# Changes to a minibinder against a Brevibacillus NUDIX domain-containing protein

Target, a NUDIX domain-containing protein from Brevibacillus: MKIQWHFPREPGRQLLIFRKADFSVIQKSGNEYVNNIRQQIGRHGRNDGRGLDGRKGESDFKITNEVIVTAGVYVRVQGRFPFQIGPNRAGTALGIVRLGGHREGRETGWQCAAREAHEEASLQVSPVPPPRTYWYETAVADTPALFEGAWLEEGVAPILIGRHLNRHNMTPIYLAVSQDKPVPAHETKGLLLLSPEEISTILSKEITLGQYLDAGGKALLRVDLPLNGRLQPFPHLRLLHWVLTQHPEILS

Starting minibinder: TLAELARHYGLSPDYDPDEVVRKFTEELGLKEPDDDELDPDEIYVFIRDDKLFAVKDGKVAEIVVE

Modelled complex:
């Protein structure tokens, strides 16, 4: 027995399952699914006891600190953005991952982001007011949408708010600056110090770590990483490129 | 659907949906999305409206049992 399924971008890709059950996978349009989810704001996951939550969050939908499970930050340091680099979970590439992580205790989204920047890159950060705030969906490649509500923190606002597809969870991403020299620390294996031009290059073609370094790219590595490792941009690098394209004044 | 998978795994009609997903992902070597930074080369599985979905690199497909 096997179950097969197919993604729109990778025709004929198969997932093999050796079971006695007769299963099949029928592909459905990803865009149709994403649009349906966007209309169901604030739902928390599957059958988690929300049976009576059929009530829409009409005028009373609210963002609370309790729905913030992770936070991230784009820190500008001398015109460059530090991103983490290390082996991806799939074992196929070197992932380029934003600074950030899980919220701890009663910290706010900004407090979480600032703590993670310190833990991962040894940076003390100051928040930068964003030109605007945008919604995005964390699991899908879709264009961010303008957020027109009030953010719950006083005196700081994110540039991006991520929605989780199957959960009532959110991820704010902040803009920040630092005067510190980035140093990878704790579990961070390395940092790439990316210019806006290098971000565009990494997103437009596949390059290796060795090619990035040979072109004059800046990295701070705590461990040996394979120079032939393919650089794999994670979603938040693509989102930063989009943000900088919409708001080039961030680079001023 | 989740109910069809629950019956396949021998679970009661009053099954825990998370147990179904856990058994499915363990059998396939797949993951649930557990944070906001998804590996584009990984396949993730999640539940929505009693259906199973897979996502890879921002593309979503429904998993259907026949």
């Amino acid at each position: 027995m096997k179950i097969q399924w197919h993604f729109p971008r990778e025709p004929g890709r198969q997932l093999l399952i050796f079971r006695k059950a007769d299963f099949s996978v029928i592909q459905k349009s990803g865009n149709e699914y994403v649009n349906n989810i966007r209309q169901q704001i604030g739902r928390h996951g599957r059958n988690d006891g929300r049976g009576l939550d059929g009530r829409k969050g009409e005028s009373d939908f609210k963002i609370t600190n309790e729905v913030i499970v992770t936070a991230g930050v784009y820190v500008r340091v001398q015109g460059r953005f530090p991103f983490q680099i290390g082996p991806n979970r799939a074992g196929t590439a070197l992932g380029i991952v934003r600074l950030g992580g899980h919220r701890e205790g009663r910290e706010t989204g900004w407090q979480c982001a600032a703590r993670e920047a310190h833990e991962e890159a040894s940076l003390q950060v100051s928040p930068v007011p964003p030109p605007r705030t945008y919604w995005y969906e964390t699991a899908v490649a879709d264009t961010p949408a303008l957020f027109e509500g009030a953010w719950l923190e006083e005196g700081v606002a994110p540039i991006l708010i991520g929605r989780h597809l199957n959960r009532h969870n959110m991820t704010p991403i902040y803009l920040a600056v630092s005067q510190d020299k980035p140093v990878p620390a704790h579990e961070t294996k390395g940092l790439l110090l990316l210019s806006p031009e290098e971000i565009s290059t990494i997103l437009s073609k596949e390059i290796t770590l060795g090619q990035y370094l040979d072109a004059g790219g800046k990295a701070l590595l705590r461990v040996d990483l394979p120079l032939n490792g393919r650089l794999q941009p994670f979603p938040h690098l693509r989102l930063l490129h989009w943000v900088l394209t919409q708001h080039p004044e961030i680079l001023s | 659907t989740l109910a069809e998978l629950a019956r396949h795994y021998g679970l009661s009609p009053d099954y825990d949906p998370d147990e179904v997903v856990r058994k499915f992902t363990e059998e396939l070597g797949l993951k649930e999305p557990d944070d906001d930074e998804l590996d584009p080369d990984e396949i993730y599985v999640f539940i929505r409206d009693d259906k199973l979905f897979a996502v890879k690199d921002g593309k979503v497909a429904e998993i259907v049992v026949e």

Every structure and binding outcome described here was computed, and none was measured.

## Step 1: L30→M

The L30→M substitution was predicted to be roughly neutral for affinity. Neither side chain made a stable contact with the target from this binder loop. The pose shifted and binder F46 left target Y33, at no evident cost. The starting design remained the incumbent, the design to beat.

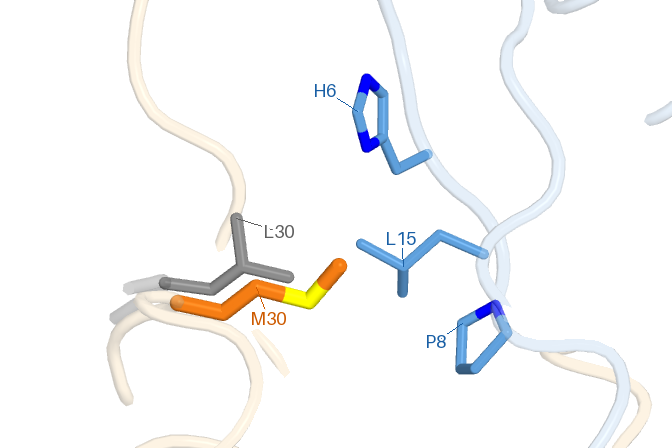
L30→M near target H6, P8 and L15, with the old side chain gray, the new one orange and target residues blue. Only one of the repeated predictions is pictured each time, with dashes for its possible hydrogen bonds; the text follows the consensus of the predictions, so the two can differ.

## Step 2: P40→K

In the P40→K variant, predicted recognition of the target was poorer than in the incumbent. The loop proline had rested against target Q232 and F234. The variant could not be placed reliably, but a flexible, charged lysine plausibly suited that aromatic surface less well than a compact ring that also restrains the backbone. Proline stayed.

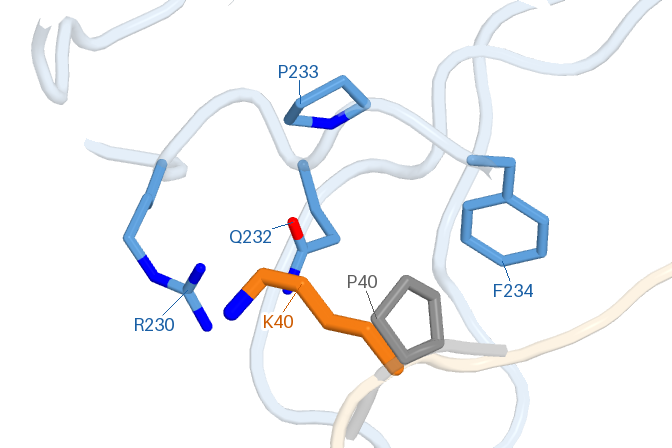
P40→K, with the variant laid onto the earlier design's pose, beside target R230, Q232, P233 and F234.

## Step 3: L30→I, E37→F, L38→E and V65→I

These changes together hurt predicted binding severely and were discarded. Binder E37 had hydrogen-bonded to target H236 and the backbone of R98, which phenylalanine's side chain cannot do. Binder L38 had lain against target A139, a nonpolar partner for a new charge. Position 30 had been free, and V65 had touched target F23. No dependable pose emerged, and the blame could not be divided.

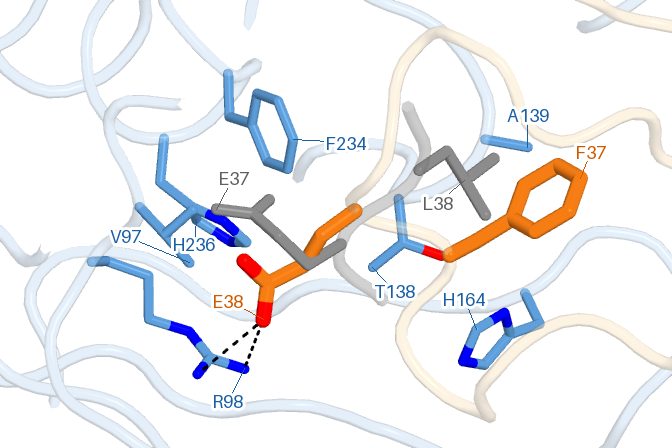
E37→F and L38→E among target V97, R98, T138, A139, F234 and H236.

## Step 4: D18→L, L28→A, E42→R and I43→W

Compared with the incumbent, the binder carrying these changes showed a large loss of predicted affinity. Its pose was uncertain. Binder D18 and L28, in the second helix, had lacked steady target contacts, while loop residues E42 and I43 had met target A90 and W5, respectively. Arginine near target R89 or a bulky tryptophan against W5 might have interfered, but neither was tested alone. None was kept.

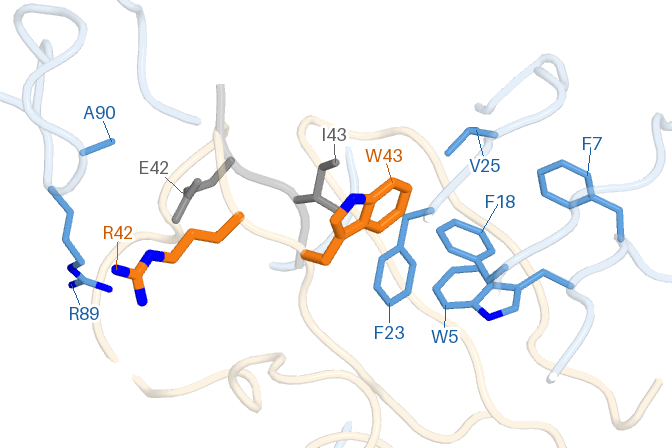
I43→W and E42→R with target W5, F7, F18, R89 and A90.

## Step 5: Y9→S, K31→M, E37→R and V64→S

These substitutions reduced predicted affinity and were dropped. The binder adopted a different pose, in which R37 lacked the glutamate's hydrogen bonds and brought a positive charge close to target R98. Binder positions 31 and 64 lost their contacts with target R89 and I26, respectively, and position 9 remained unengaged. Charge repulsion was a plausible contributor, although the step did not isolate it.

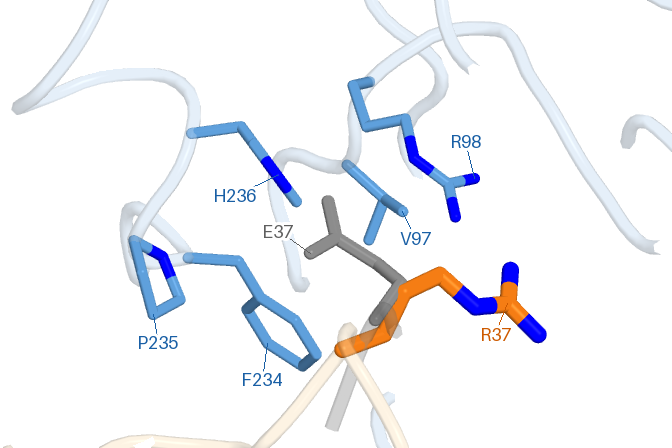
E37→R beside target V97, R98, F234 and H236.

## Step 6: P17→I

In the P17→I variant, predicted recognition about equalled that of the incumbent. This position in the binder's second helix had no lasting target contact with either residue, so the new hydrophobic side chain apparently gained nothing. The pose moved, again separating binder F46 from target Y33, and the change was not adopted.

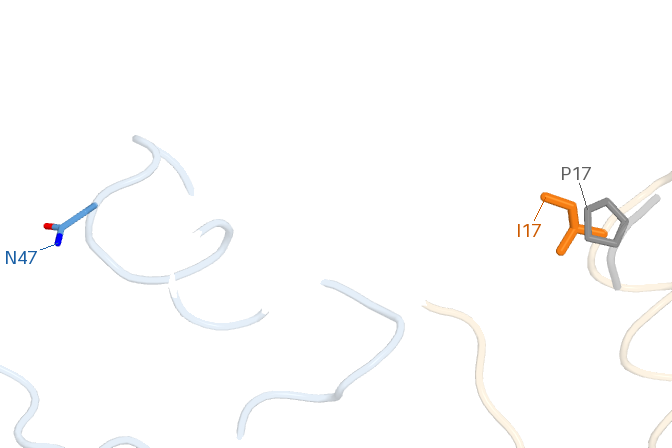
P17→I with target N47.

## Step 7: E37→Q and V60→P

The paired changes were about neutral for predicted binding. Binder Q37 lay against target V97 and R98 without the former hydrogen bonds, while position 60, in the third strand, traded target Y33 for V140. In the shifted pose, binder D36 gained a hydrogen bond to target H236, and binder D34 lost its salt bridge to target R89. Gains may have offset losses, and a negative charge at 37 appeared dispensable here. The incumbent stood.

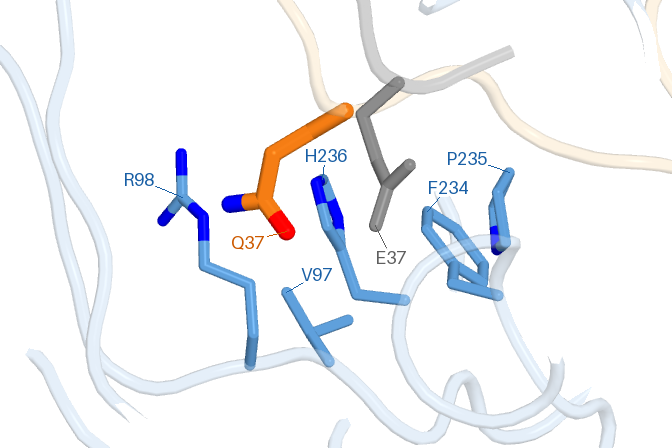
E37→Q beside target V97, R98, F234 and H236.

## Step 8: R48→H

Compared with the incumbent, the binder carrying R48→H showed a gain in predicted affinity. The arginine, in the first strand, had touched target Y33 and hydrogen-bonded to target Q40, whereas histidine held no steady contact. Local contacts therefore did not explain the gain. It may have come from the altered pose, in which the backbone of binder P33 hydrogen-bonded to target R167 and binder I63 reached target F18. This variant became the incumbent.

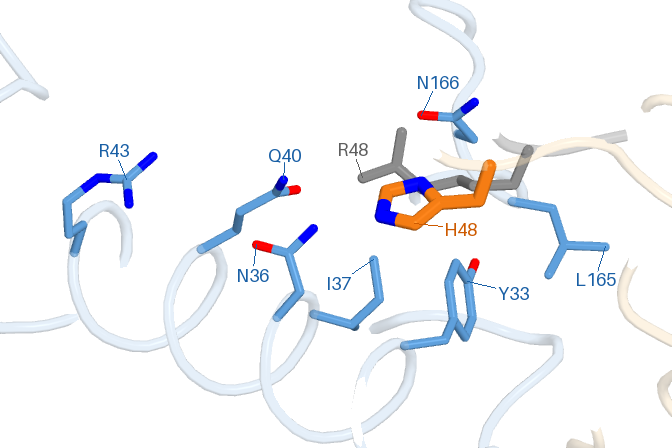
R48→H with target Y33, N36, Q40, L165 and N166.

## Step 9: E27→D, H48→R, F53→Y and V65→I

These substitutions enhanced predicted affinity, and all were carried forward. Arginine returned to position 48 with new partners as the pose shifted. It formed a salt bridge with target E137, hydrogen-bonded to the backbone of target H164 and L165, and lay against target Y33, despite the like charge of target R163 nearby. Its value thus seemed to depend on where the pose put it.

Binder Y53, in the second strand, also met target Y33, whereas D27 only grazed the target and I65 made no steady contact. Elsewhere, binder D18 paired with target R167 and binder L28 reached target I3. No single change could claim the gain.

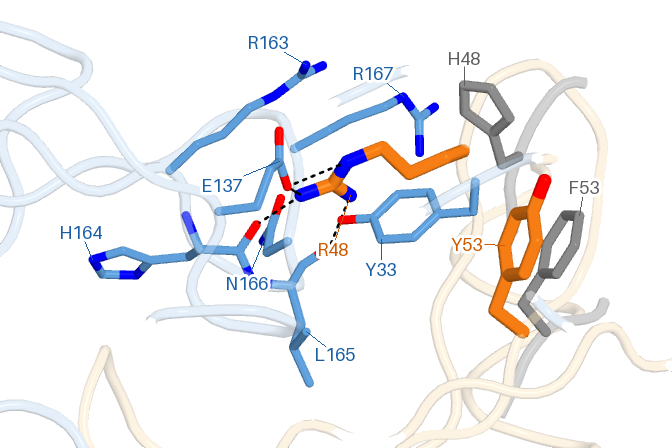
H48→R and F53→Y among target Y33, E137, R163, H164, L165 and R167.

## Step 10: F24→V, D36→Y, P40→L and E62→Y

In this variant, predicted recognition was far poorer than in the incumbent, and the changes were rejected. Binder D36 had formed a salt bridge with target R98 and hydrogen bonds with target T70 and H236, a polar site probably ill suited to a large, neutral ring. The proline against target F234 was also removed, while positions 24 and 62 had been unengaged. With no credible pose for the combination, the cause remained open.

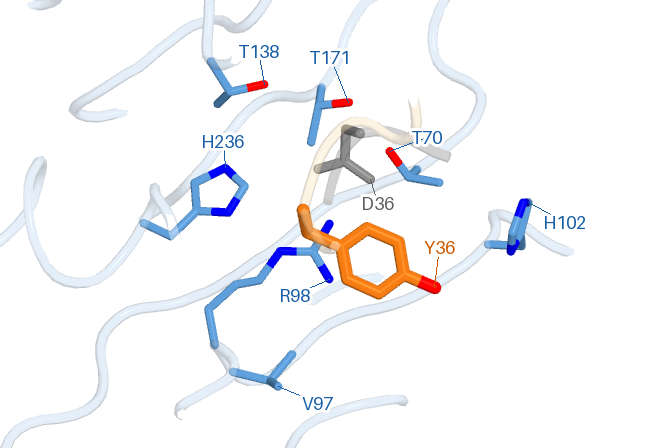
D36→Y among target T70, R98, H102, T171 and H236.

## Step 11: A54→R and E66→L

These changes hurt predicted binding greatly and were not retained. Binder A54, in the second strand, had sat against target W5, but arginine met target F23 in a displaced pose. The terminal residue lost its faint contact with target I26, and binder D18 and L28 lost target R167 and I3. A long, charged residue may not have fitted beside W5, though its effect could not be separated from that of E66→L.

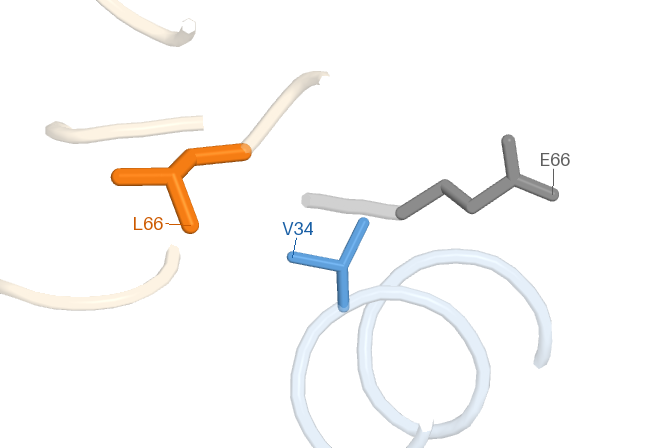
E66→L, with the old binder laid onto the new pose, and target V34.

## Step 12: D57→N and A61→L

Compared with the incumbent, the binder carrying D57→N and A61→L showed a gain in predicted affinity. In the third strand, alanine had touched only target F7, whereas leucine also reached target W5 and Q27. Loop position 57 had no steady contact before or after. Fuller hydrophobic packing against the aromatic rings was the likelier explanation, although leucine was not tested alone. Binder I43 also gained target F7, and binder D39 hydrogen-bonded to the backbone of target A90. Both changes entered the incumbent.

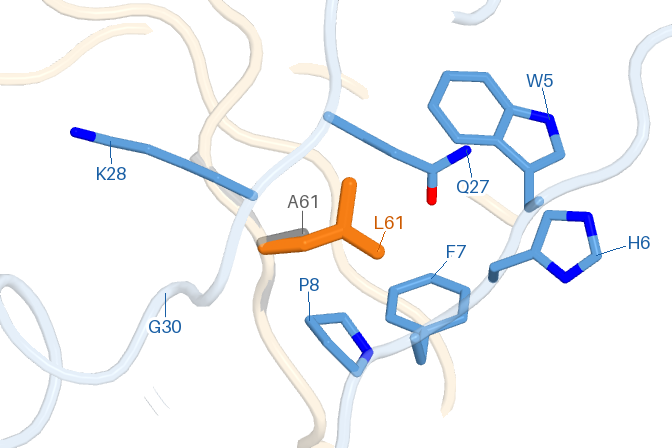
A61→L beside target W5, F7, Q27 and K28.

## Step 13: F46→E

The F46→E substitution sharply reduced predicted affinity. From the first strand, phenylalanine had covered target Y33, A139 and L165. Glutamate touched only target N166, and as the pose moved, binder L28 lost target I3 and W5. A carboxylate was probably a poor match for this largely hydrophobic patch, so phenylalanine stayed.

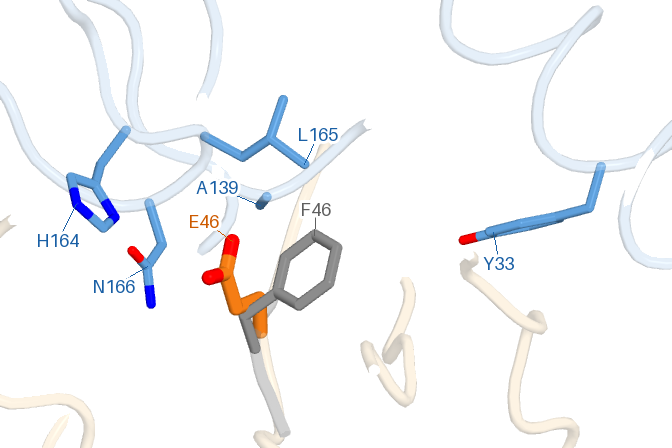
F46→E among target Y33, A139, L165 and N166.

## Step 14: R48→Y

In the R48→Y variant, predicted recognition was much poorer than in the incumbent. Tyrosine merely brushed target E10 in a shifted pose, giving up the salt bridge to target E137 and the backbone hydrogen bonds to target H164 and L165. Histidine had been favorable before this network existed, so arginine seemed important specifically in the incumbent's arrangement. It was retained.

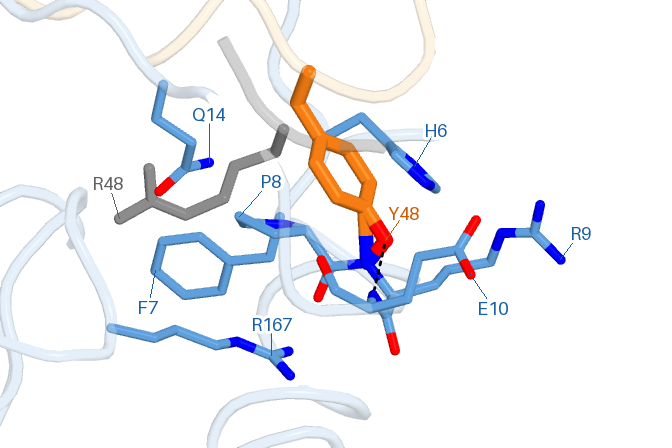
R48→Y with target F7, R9, E10 and R167.

## Step 15: D39→K and I43→V

These changes hurt predicted binding badly and were set aside. Binder D39 had hydrogen-bonded to target N88 and the backbone of A90. Lysine lost those bonds and placed a positive charge near target R89, while the shorter valine at 43 no longer reached target W5 or F7. Repulsion and lost packing could each have contributed.

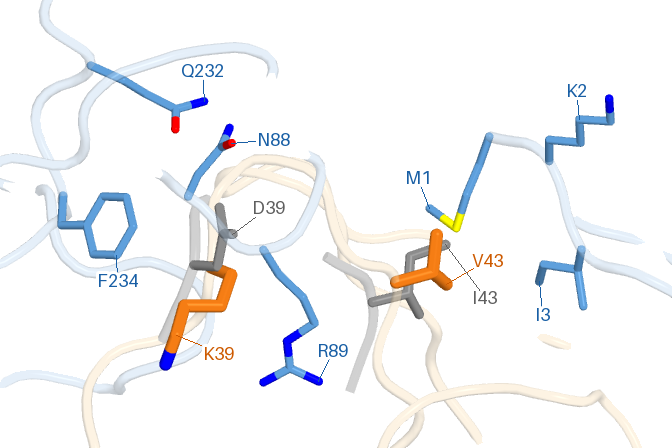
D39→K and I43→V with target I3, N88, R89, Q232 and F234.

## Step 16: D18→Q and P40→A

Compared with the incumbent, the binder carrying these changes showed a large loss of predicted affinity. Neutral glutamine touched target N166 but lacked the aspartate's salt bridge to target R167 and hydrogen bond to H168. Alanine lost target F234 and scarcely met Q232, and the binder's first helix moved from target F23 to F7. Either change might have unsettled the pose, and neither was kept.

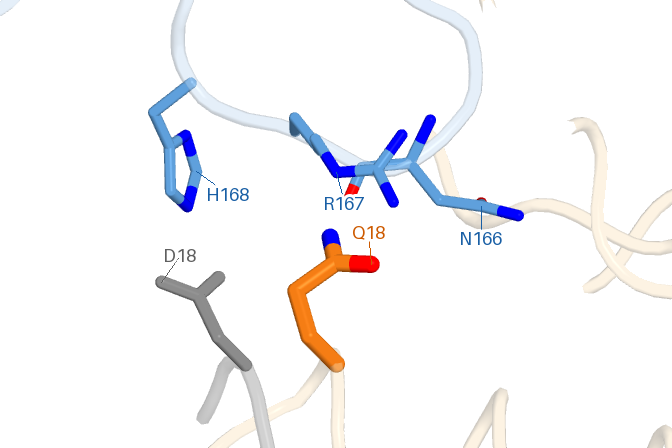
D18→Q beside target N166, R167 and H168.

## The resulting design

The best design was the incumbent from step 12: TLAELARHYGLSPDYDPDEVVRKFTEDLGLKEPDDDELDPDEIYVFIRDDKLYAVKNGKVLEIVIE

It differed from the start by E27→D, F53→Y, D57→N, A61→L and V65→I. Its predicted binding was far better, and its interface was modelled with confidence.

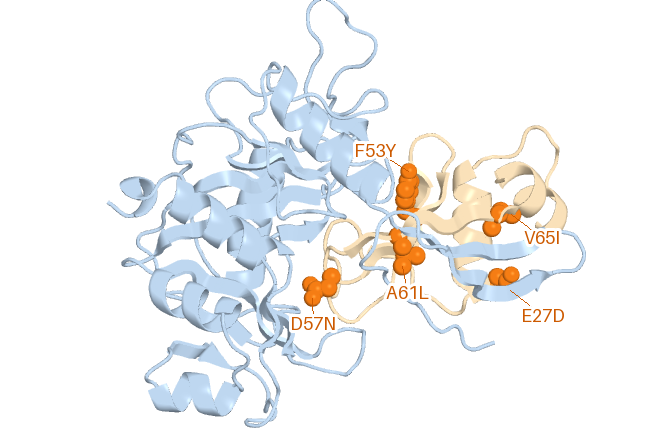
The final complex, with the target pale blue, the binder pale orange and side chains that differ from the start as orange spheres.

## What the target wants from a binder

The predictions favored an acidic binder loop, with D36 at target R98, T70 and H236, D39 at target N88, and D41 at target R230. Proline at 40 suited target F234, and every variant replacing it fared worse. Binder D18 supplied another acid for target R167.

They also favored hydrophobic cover: binder F46 on target Y33, A139 and L165, and binder L28, I43 and L61 around target W5, with a small residue at 54. In the final pose, arginine at 48 was preferred to tyrosine, probably for its bonds to target E137 and the nearby backbone. The binder's third strand paired with the target backbone at S24, I26, K28 and G30.

The clearest things to avoid, judged from single changes, were lysine at 40, glutamate at 46 and tyrosine at 48. Combined changes also argued, less directly, against positive charge at 37, 39 or 54 and an aromatic ring at 36. Hydrophobic replacements at the unengaged positions 17 and 30 offered no predicted benefit.